Nanobody design against an aspartate aminotransferase family protein from Actinomycetota

Target sequence: MEQTLAVAAGAEEAIGRLDYVEMVRPRQLSVVTFRRIGWTPQEYQEWSESLLRAHFAFVTPTRHGEETVARFAIVNPRTTREDIVAILETMA

Starting nanobody, numbered sequentially along the chain: QVQLQESGGGLVQPGGSLRLSCAASGSILDFLDEGWYRQVPGKERELVATIFRGGAALFADSARGRFTISRGNAKNTVYLQMNNLKPEDTAVYYCWSRTRENRTPDTWGQGTQVTVSS

In silico complex, binder last:
């Protein structure tokens, strides 16, 4: 079984390598809060709906202050780094 | 309302390949996502692949590594390339195209039959 904390650390590392997303704050256990640079709340909404329909329910828009941002909540031990990378690519 | 027509199915041997097409009658320039699911008679539909607005794709575990999904240049057609087909891929394949104006498409085409058998 894959460790959820290890996958979350990998998510943080992957976000750091991309130029269209960035961390909002340091990772908090298995919760990774990040933003897609330039997205509006509507863009987050539409993206989140597409992910839910694709059966990826562990990624949701959330609030950080007055800003809408994205959050990985990696609590399912079957979630993989490959899943994370694939999701980040849908945000490009 | 957009009408979808699936095609490209057929009978193939294990290990073979097929390319499915989903043609839309109408404009889908403002789509949110598109994709394919499949259904074996008497069973629930199974998600196969989703292509996002920007061209990135997500796949069900059963399809990952063997299938690819793409959109045609005019954005009226979605393709599912299926390689290394296995008997468990036998099903009727249906496509969808979700748009800002039709966020919960509930109309299904006839589908296209894919049969993988020796």
């Amino acid at each position: 079984m894959e460790q959820t904390l290890a996958v979350a650390a990998g998510a943080e590392e992957a976000i750091g390598r991309l130029d269209y997303v960035e961390m909002v704050r340091p990772r908090q256990l298995s919760v990774v809060t990040f933003r897609r640079i330039g997205w509006t709340p509507q863009e987050y909404q539409e993206w989140s709906e597409s992910l839910l329909r694709a059966h990826f329910a562990f990624v949701t828009p959330t609030r950080h202050g007055e800003e809408t941002v994205a959050r990985f909540a990696i609590v399912n031990p079957r979630t993989t780094r490959e899943d994370i990378v694939a999701i980040l690519e849908t945000m490009a | 309302q957009v009408q979808l027509q699936e095609s490209g199915g057929g009978l193939v041997q294990p290990g073979g390949s097929l390319r499915l097409s989903c043609a839309a009658s109408g404009s889908i320039l403002d789509f949110l996502d598109e994709g394919w699911y499949r259904q074996v008679p008497g069973k629930e539909r199974e998600l196969v692949a989703t292509i996002f607005r920007g061209g990135a794709a997500l796949f069900a575990d059963s399809a990952r590594g063997r299938f690819t999904i793409s959109r045609g240049n005019a954005k009226n057609t979605v393709y599912l390339q299926m390689n290394n087909l296995k008997p468990e891929d036998t099903a009727v394949y249906y496509c969808w195209s979700r748009t800002r104006e039709n966020r919960t498409p509930d109309t299904w085409g006839q589908g296209t039959q894919v049969t993988v058998s020796s």

All structures and binding outcomes here are computational predictions, and none has been measured.

The first mutant makes three changes in the binder's CDR2: G54W, A56G and A57T. Gly54 and Ala57 have no steady contact with the target, while Ala56 rests against its Glu89 and Thr90. Predicted affinity is higher, and the mutant becomes the incumbent. Trp54 lies against the target's Trp39, Glu46 and Trp47 and hydrogen bonds to the Thr90 backbone. Gly56 forms a backbone-to-backbone hydrogen bond with target Ala92, and Thr57 does likewise with Glu89 and Thr90. The pose shifts, costing binder Asp33 its packing on Ser50 and its salt bridge to target Arg53, and binder Leu47 its contact with Ala54. The buried ring and backbone pairing probably outweigh those losses, though the credit cannot be divided.

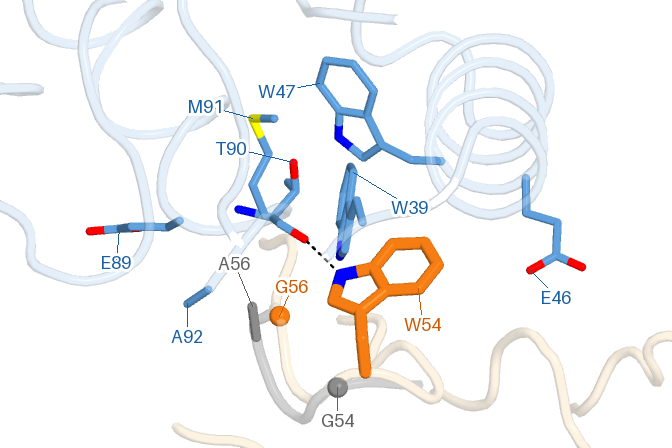
G54W and A56G near target Trp39, Trp47 and Glu89 to Ala92, with the old binder laid onto the new pose, old side chains in gray, new ones in orange and target residues in blue. Only one of the repeated predictions is pictured each time, with dashes for its possible hydrogen bonds; only those that persist from model to model count as bonds in the text.

P105R replaces a CDR3 proline that has no steady contact with the target. The mutant has higher predicted affinity and takes over as incumbent. Arg105 makes no lasting contact either. Elsewhere, binder Arg103 gains a salt bridge to Glu49, and binder Arg53 loses one to Glu46. Removing a proline may let the loop settle differently, but the contacts do not clearly explain the gain.

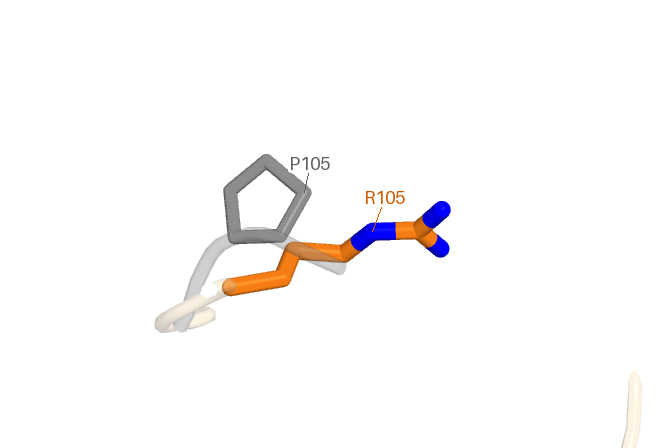
P105R, with no target residue close enough to draw.

D33M, L58M and N102D come together. In CDR1, Asp33 hydrogen bonds to the target's Ser50; in CDR2, Leu58 touches its Phe56 and Thr90; in CDR3, Asn102 has no steady partner. Predicted affinity is again higher, and all three changes carry forward into the incumbent. Met33 packs against Ser50, Met58 extends its reach to Leu51 and Ala54, and Asp102 stays out of contact. Binder Phe52 gains Leu51, and binder Arg53 pairs with Glu43 and Glu46, while the Arg98 hydrogen bond to Ser50 and the Asp106 salt bridge to target Arg53 disappear. Fuller coverage of a hydrophobic patch is a plausible reason for the gain.

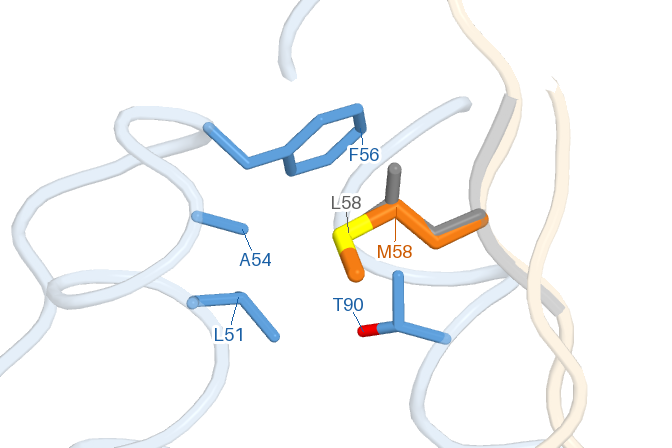
L58M beside target Leu51, Ala54, Phe56 and Thr90.

M58I changes only the methionine that spans the target's Leu51, Ala54, Phe56 and Thr90. Predicted affinity is far lower. Ile58 keeps just Phe56 and Thr90, and binder Trp54 loses a contact it has by now with Glu43. Like the earlier leucine, isoleucine is branched and shorter than methionine, which suggests that this patch needs reach and flexibility as well as hydrophobicity.

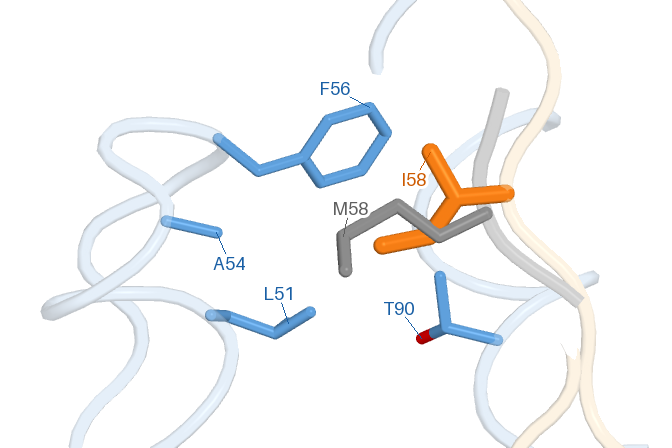
M58I with target Leu51, Ala54, Phe56 and Thr90.

T104N alters a CDR3 threonine that only grazes the target's Arg53. Predicted affinity is about the same, and the incumbent stays. Asn104 makes an equally faint contact, so either small polar residue seems to serve at this edge.

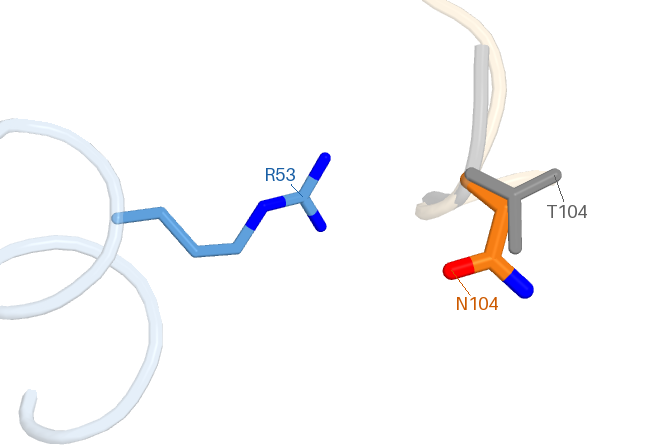
T104N near target Arg53.

R53Q removes the charge from the binder's CDR2 arginine, which forms salt bridges with the target's Glu43 and Glu46. There is little difference in predicted affinity, so the incumbent is kept. Gln53 has no steady partner, and binder Trp54 loses Glu43 and Glu46, while binder Arg100 gains packing against Glu46. The two salt bridges appear dispensable, perhaps because pairing charges barely repays the cost of stripping water from them.

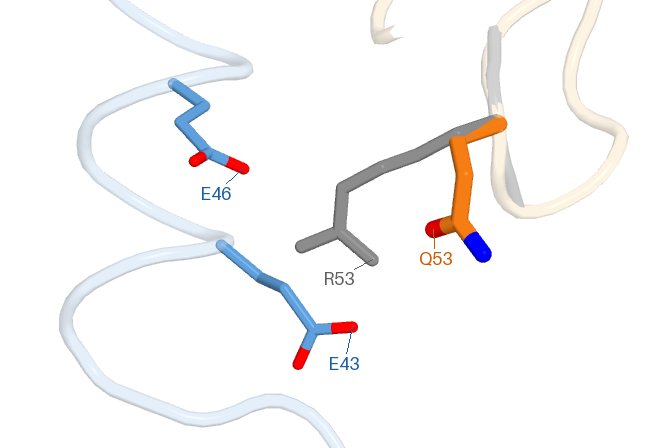
R53Q beside target Glu43 and Glu46.

W54R, G56A and M58I alter three CDR2 residues at once. Trp54 sits against the target's Trp39, Glu43, Glu46 and Trp47 and bonds to Thr90, Gly56 pairs with the Ala92 backbone, and Met58 covers the patch around Leu51. This mutant has far lower predicted affinity. No reliable pose emerges, so there are no new contacts to read. M58I is already costly alone, and the share of the other two changes cannot be separated here.

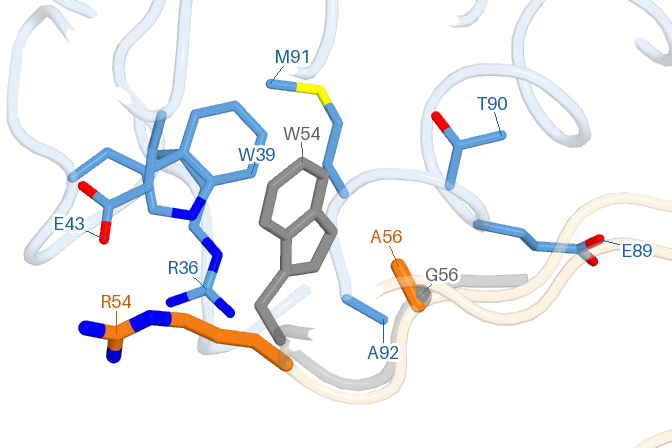
W54R and G56A, laid onto the earlier design's pose, near target Arg36, Trp39, Glu43 and Glu89 to Ala92.

R98K swaps one positive residue for another in CDR3, where binder Arg98 lies close to the like-charged Arg53 of the target. Predicted affinity is much lower. Lys98 has no steady contact, binder Arg103 loses a backbone hydrogen bond to target Arg53, and Trp54 loses Glu43. Positive charge alone evidently does not suffice. Arginine's flat guanidinium group may stack with the target's arginine or support the loop, but the contacts establish neither.

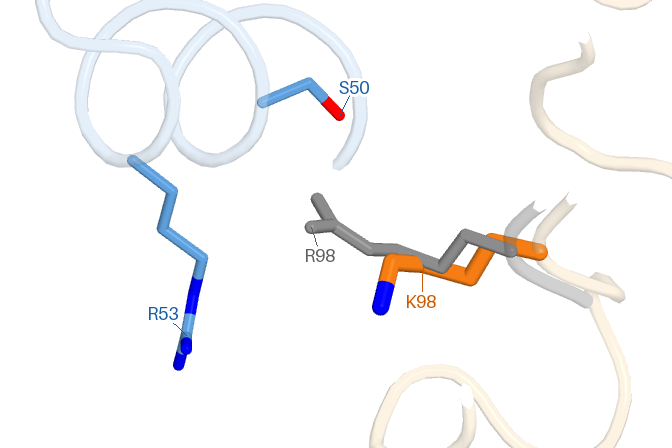
R98K near target Ser50 and Arg53.

Another mutant combines G56M, M58L and F59T in CDR2. Gly56 bonds to the target's Ala92 backbone, Met58 spans the Leu51 patch, and Phe59 just brushes target Phe56. Predicted affinity falls far below the incumbent's, and the complex cannot be modelled with confidence. A long side chain at position 56 could obstruct the close backbone approach, although the other changes may contribute.

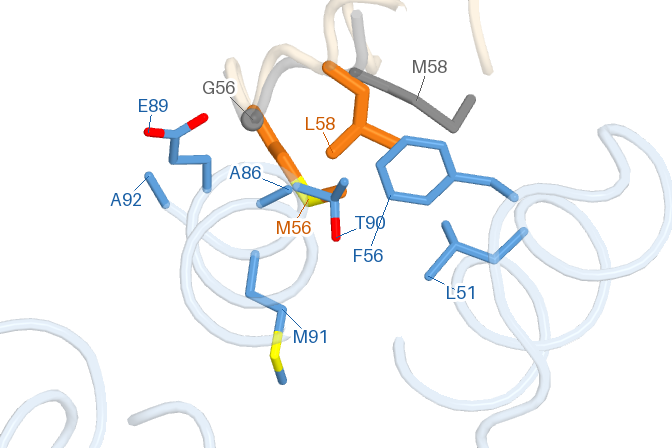
M58L and G56M, laid onto the earlier design's pose, near target Leu51, Phe56, Ala86 and Glu89 to Ala92.

F52Y, G56L and T57Q also fall in CDR2. Phe52 rests on the target's Ser50, Leu51 and Thr90, while Gly56 and Thr57 pair with its backbone at Ala92, Glu89 and Thr90. The result is far lower predicted affinity, again without a dependable pose. Leucine may crowd the backbone pairing, and tyrosine may bring a hydroxyl into a largely nonpolar spot, but neither effect is isolated.

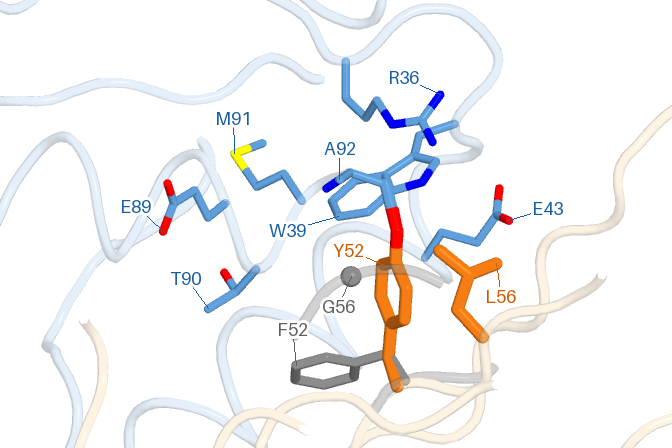
F52Y and G56L with target Arg36, Trp39, Glu43 and Glu89 to Ala92.

R98I puts a hydrophobic residue in place of the CDR3 arginine next to target Arg53. Predicted affinity is lower, though by less than with lysine. Ile98 packs against that target arginine, but binder Arg53 and Trp54 both lose Glu43, and Met58 loses Leu51. Removing the apparent repulsion brings no net benefit, which hints that Arg98 helps seat the wider interface.

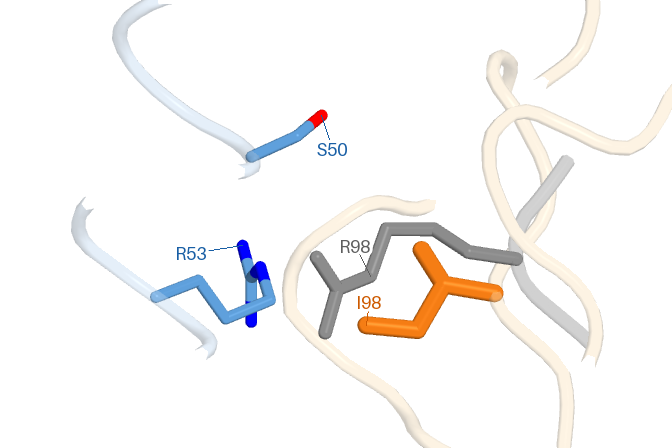
R98I beside target Ser50 and Arg53.

F59M changes the CDR2 phenylalanine that lightly brushes the target's Phe56. Predicted affinity is essentially unchanged, and the incumbent remains. Met59 is just as marginal a contact, so the aromatic ring seems to add little here.

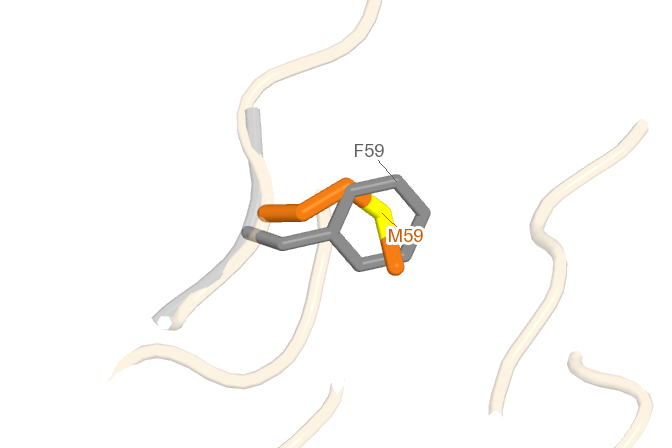
F59M, with no target residue near enough to show.

G56S adds a small polar side chain where binder Gly56 pairs with the backbone of target Ala92. Far lower predicted affinity follows. Ser56 touches Thr90 and Ala92 and hydrogen bonds to the Thr90 backbone, and binder Asp106 regains its salt bridge to target Arg53. However, the backbone bond to Ala92 is gone, as is the one between binder Thr57 and Glu89, and Trp54 loses Glu43 and Glu46. Glycine probably permits a closeness or backbone shape that even serine disturbs, consistent with the mutants carrying alanine, methionine or leucine here.

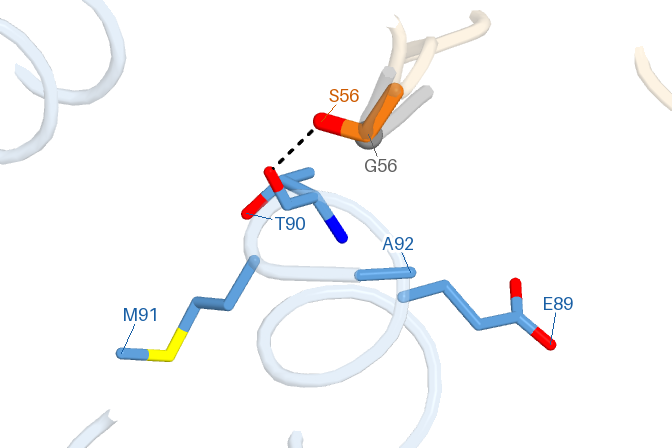
G56S beside target Glu89, Thr90, Met91 and Ala92.

W54R is now made alone, replacing the binder tryptophan that lies against the target's Trp39, Glu43, Glu46 and Trp47 and bonds to the Thr90 backbone. Predicted affinity is much lower. Arg54 still touches Trp39 and forms a salt bridge with Glu43, but it misses Trp47 and Thr90 and sits near the positive target Arg36. Binder Phe52 loses Leu51, and binder Arg53 and Arg100 lose their bridges to Glu46. Despite the nearby acids, this site appears to favor a broad aromatic ring over a charge.

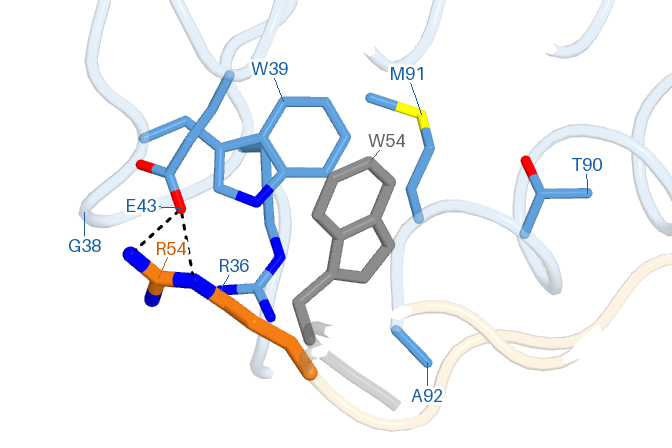
W54R among target Arg36, Gly38, Trp39, Glu43 and Thr90 to Ala92.

R53K, R98S and R100K replace three binder arginines. Arg53 pairs with the target's Glu43 and Glu46, Arg98 neighbors target Arg53, and Arg100 in CDR3 pairs with Glu46. The mutant's predicted affinity is far lower. Both lysines keep a bridge to Glu46, and Ser98 and the backbone of binder Thr99 hydrogen bond to target Arg53. Binder Arg103 loses its bond to that residue, Trp54 loses Glu43, and Met58 loses Leu51. Given the single changes at position 98, the loss of that arginine is a likely contributor.

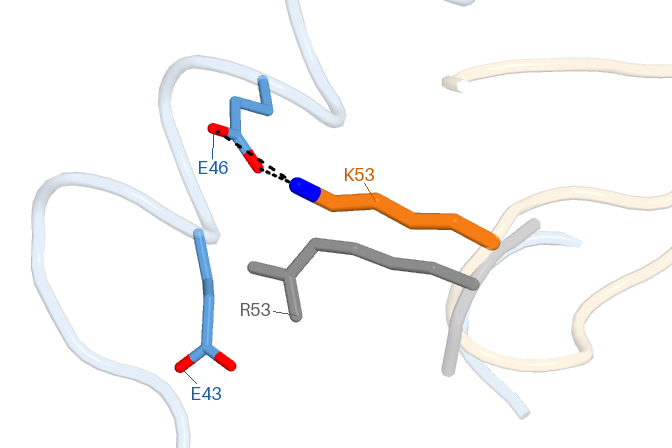
R53K beside target Glu43 and Glu46.

R98N, R100K and D106S all lie in CDR3. Arg98 sits near the target's Arg53, Arg100 bridges to Glu46, and Asp106 only skims target Arg53. Predicted affinity comes out far lower. Asn98 and Ser106 have no steady partners, and Lys100 merely grazes Gln42 and Glu46. Once more, binder Trp54 loses Glu43 and Met58 loses Leu51. This fits a supporting role for Arg98, though the missing salt bridge could also matter.

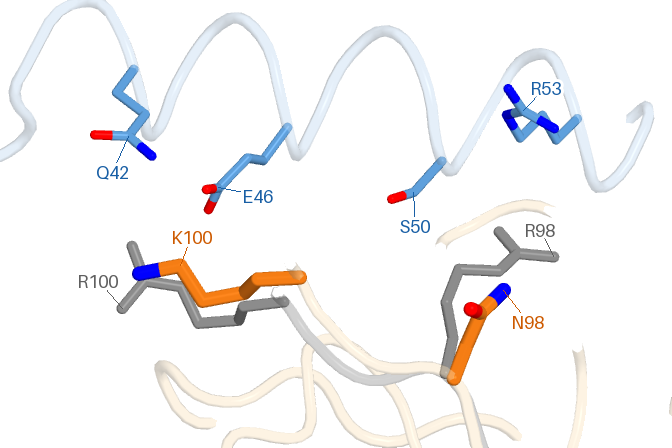
R100K and R98N near target Gln42, Glu46, Ser50 and Arg53.

L32I, F52L and M58L exchange hydrophobic residues for others. Leu32 in CDR1 touches the target's Glu46, Phe52 covers Ser50, Leu51 and Thr90, and Met58 spans Leu51, Ala54, Phe56 and Thr90. Predicted affinity is lower. Ile32 keeps Glu46, but Leu52 retains only Thr90 and Leu58 only Phe56 and Thr90, while Trp54 loses Glu43. Neither leucine reaches target Leu51, so thinner packing is the likely cause.

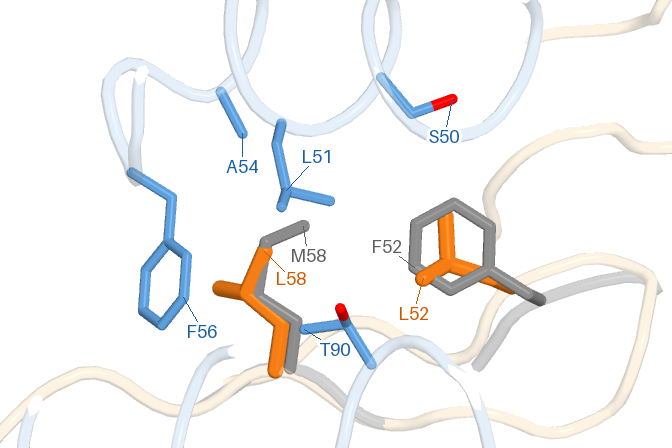
M58L and F52L with target Ser50, Leu51, Ala54, Phe56 and Thr90.

R53D reverses the charge of the binder arginine that pairs with the target's Glu43 and Glu46. Predicted affinity is far lower, and no trustworthy pose is found. Since neutral glutamine is tolerated here, the likely problem is repulsion between the aspartate and the two glutamates, rather than the missing salt bridges.

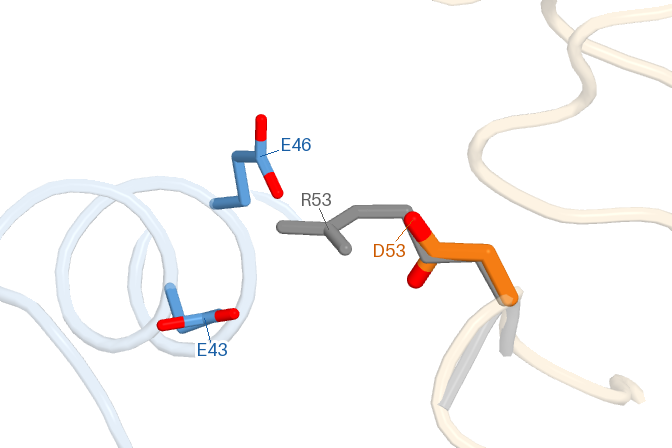
R53D, laid onto the earlier design's pose, near target Glu43 and Glu46.

L32F enlarges the CDR1 leucine that rests against the target's Glu46. This mutant shows lower predicted affinity. Phe32 keeps that contact, while binder Trp54 loses Glu43 and Glu46. The ring may crowd its surroundings, but R53Q sheds the same Trp54 contacts without a cost, so they do not fully explain the result.

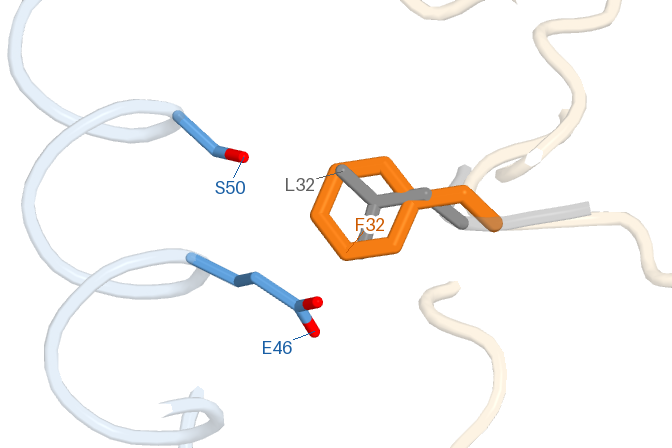
L32F beside target Glu46 and Ser50.

The best design overall is the incumbent from the third mutant, carrying D33M, G54W, A56G, A57T, L58M, N102D and P105R. Its interface is confidently modelled, and its predicted affinity is far higher than that of the starting nanobody.

Final sequence: QVQLQESGGGLVQPGGSLRLSCAASGSILDFLMEGWYRQVPGKERELVATIFRWGGTMFADSARGRFTISRGNAKNTVYLQMNNLKPEDTAVYYCWSRTREDRTRDTWGQGTQVTVSS

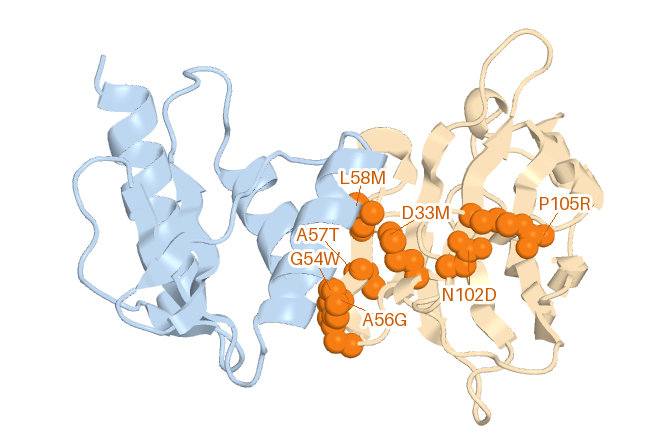
The whole final complex, with the target pale blue, the binder pale orange and side chains that differ from the start shown as orange spheres.

The predictions favor an interface carried chiefly by CDR2. They call for tryptophan at binder position 54, against the target's Trp39 and Trp47, and glycine at 56, so that it and Thr57 can pair with the target's backbone at Glu89, Thr90 and Ala92. Position 58 does best with a long, flexible methionine reaching Leu51 and Ala54. Phe52 covers the same patch and Met33 adjoins it, though neither is tested alone.

Around this core, the predictions favor positive residues facing the target's acids: binder Arg100 at Glu46, Arg103 at Glu49 and framework Arg64 at Glu89, with their individual worth unresolved. Binder position 53 can be arginine or neutral glutamine. Arg98 is preferred to every replacement tried, despite its like-charged neighbor, and Arg105 is favored over proline without a steady contact. Positions 59 and 104 tolerate the conservative changes tried. The binder features to avoid, on these predictions, are a side chain at 56, a branched residue at 58, arginine at 54, an acid at 53, phenylalanine at 32 and the loss of Arg98.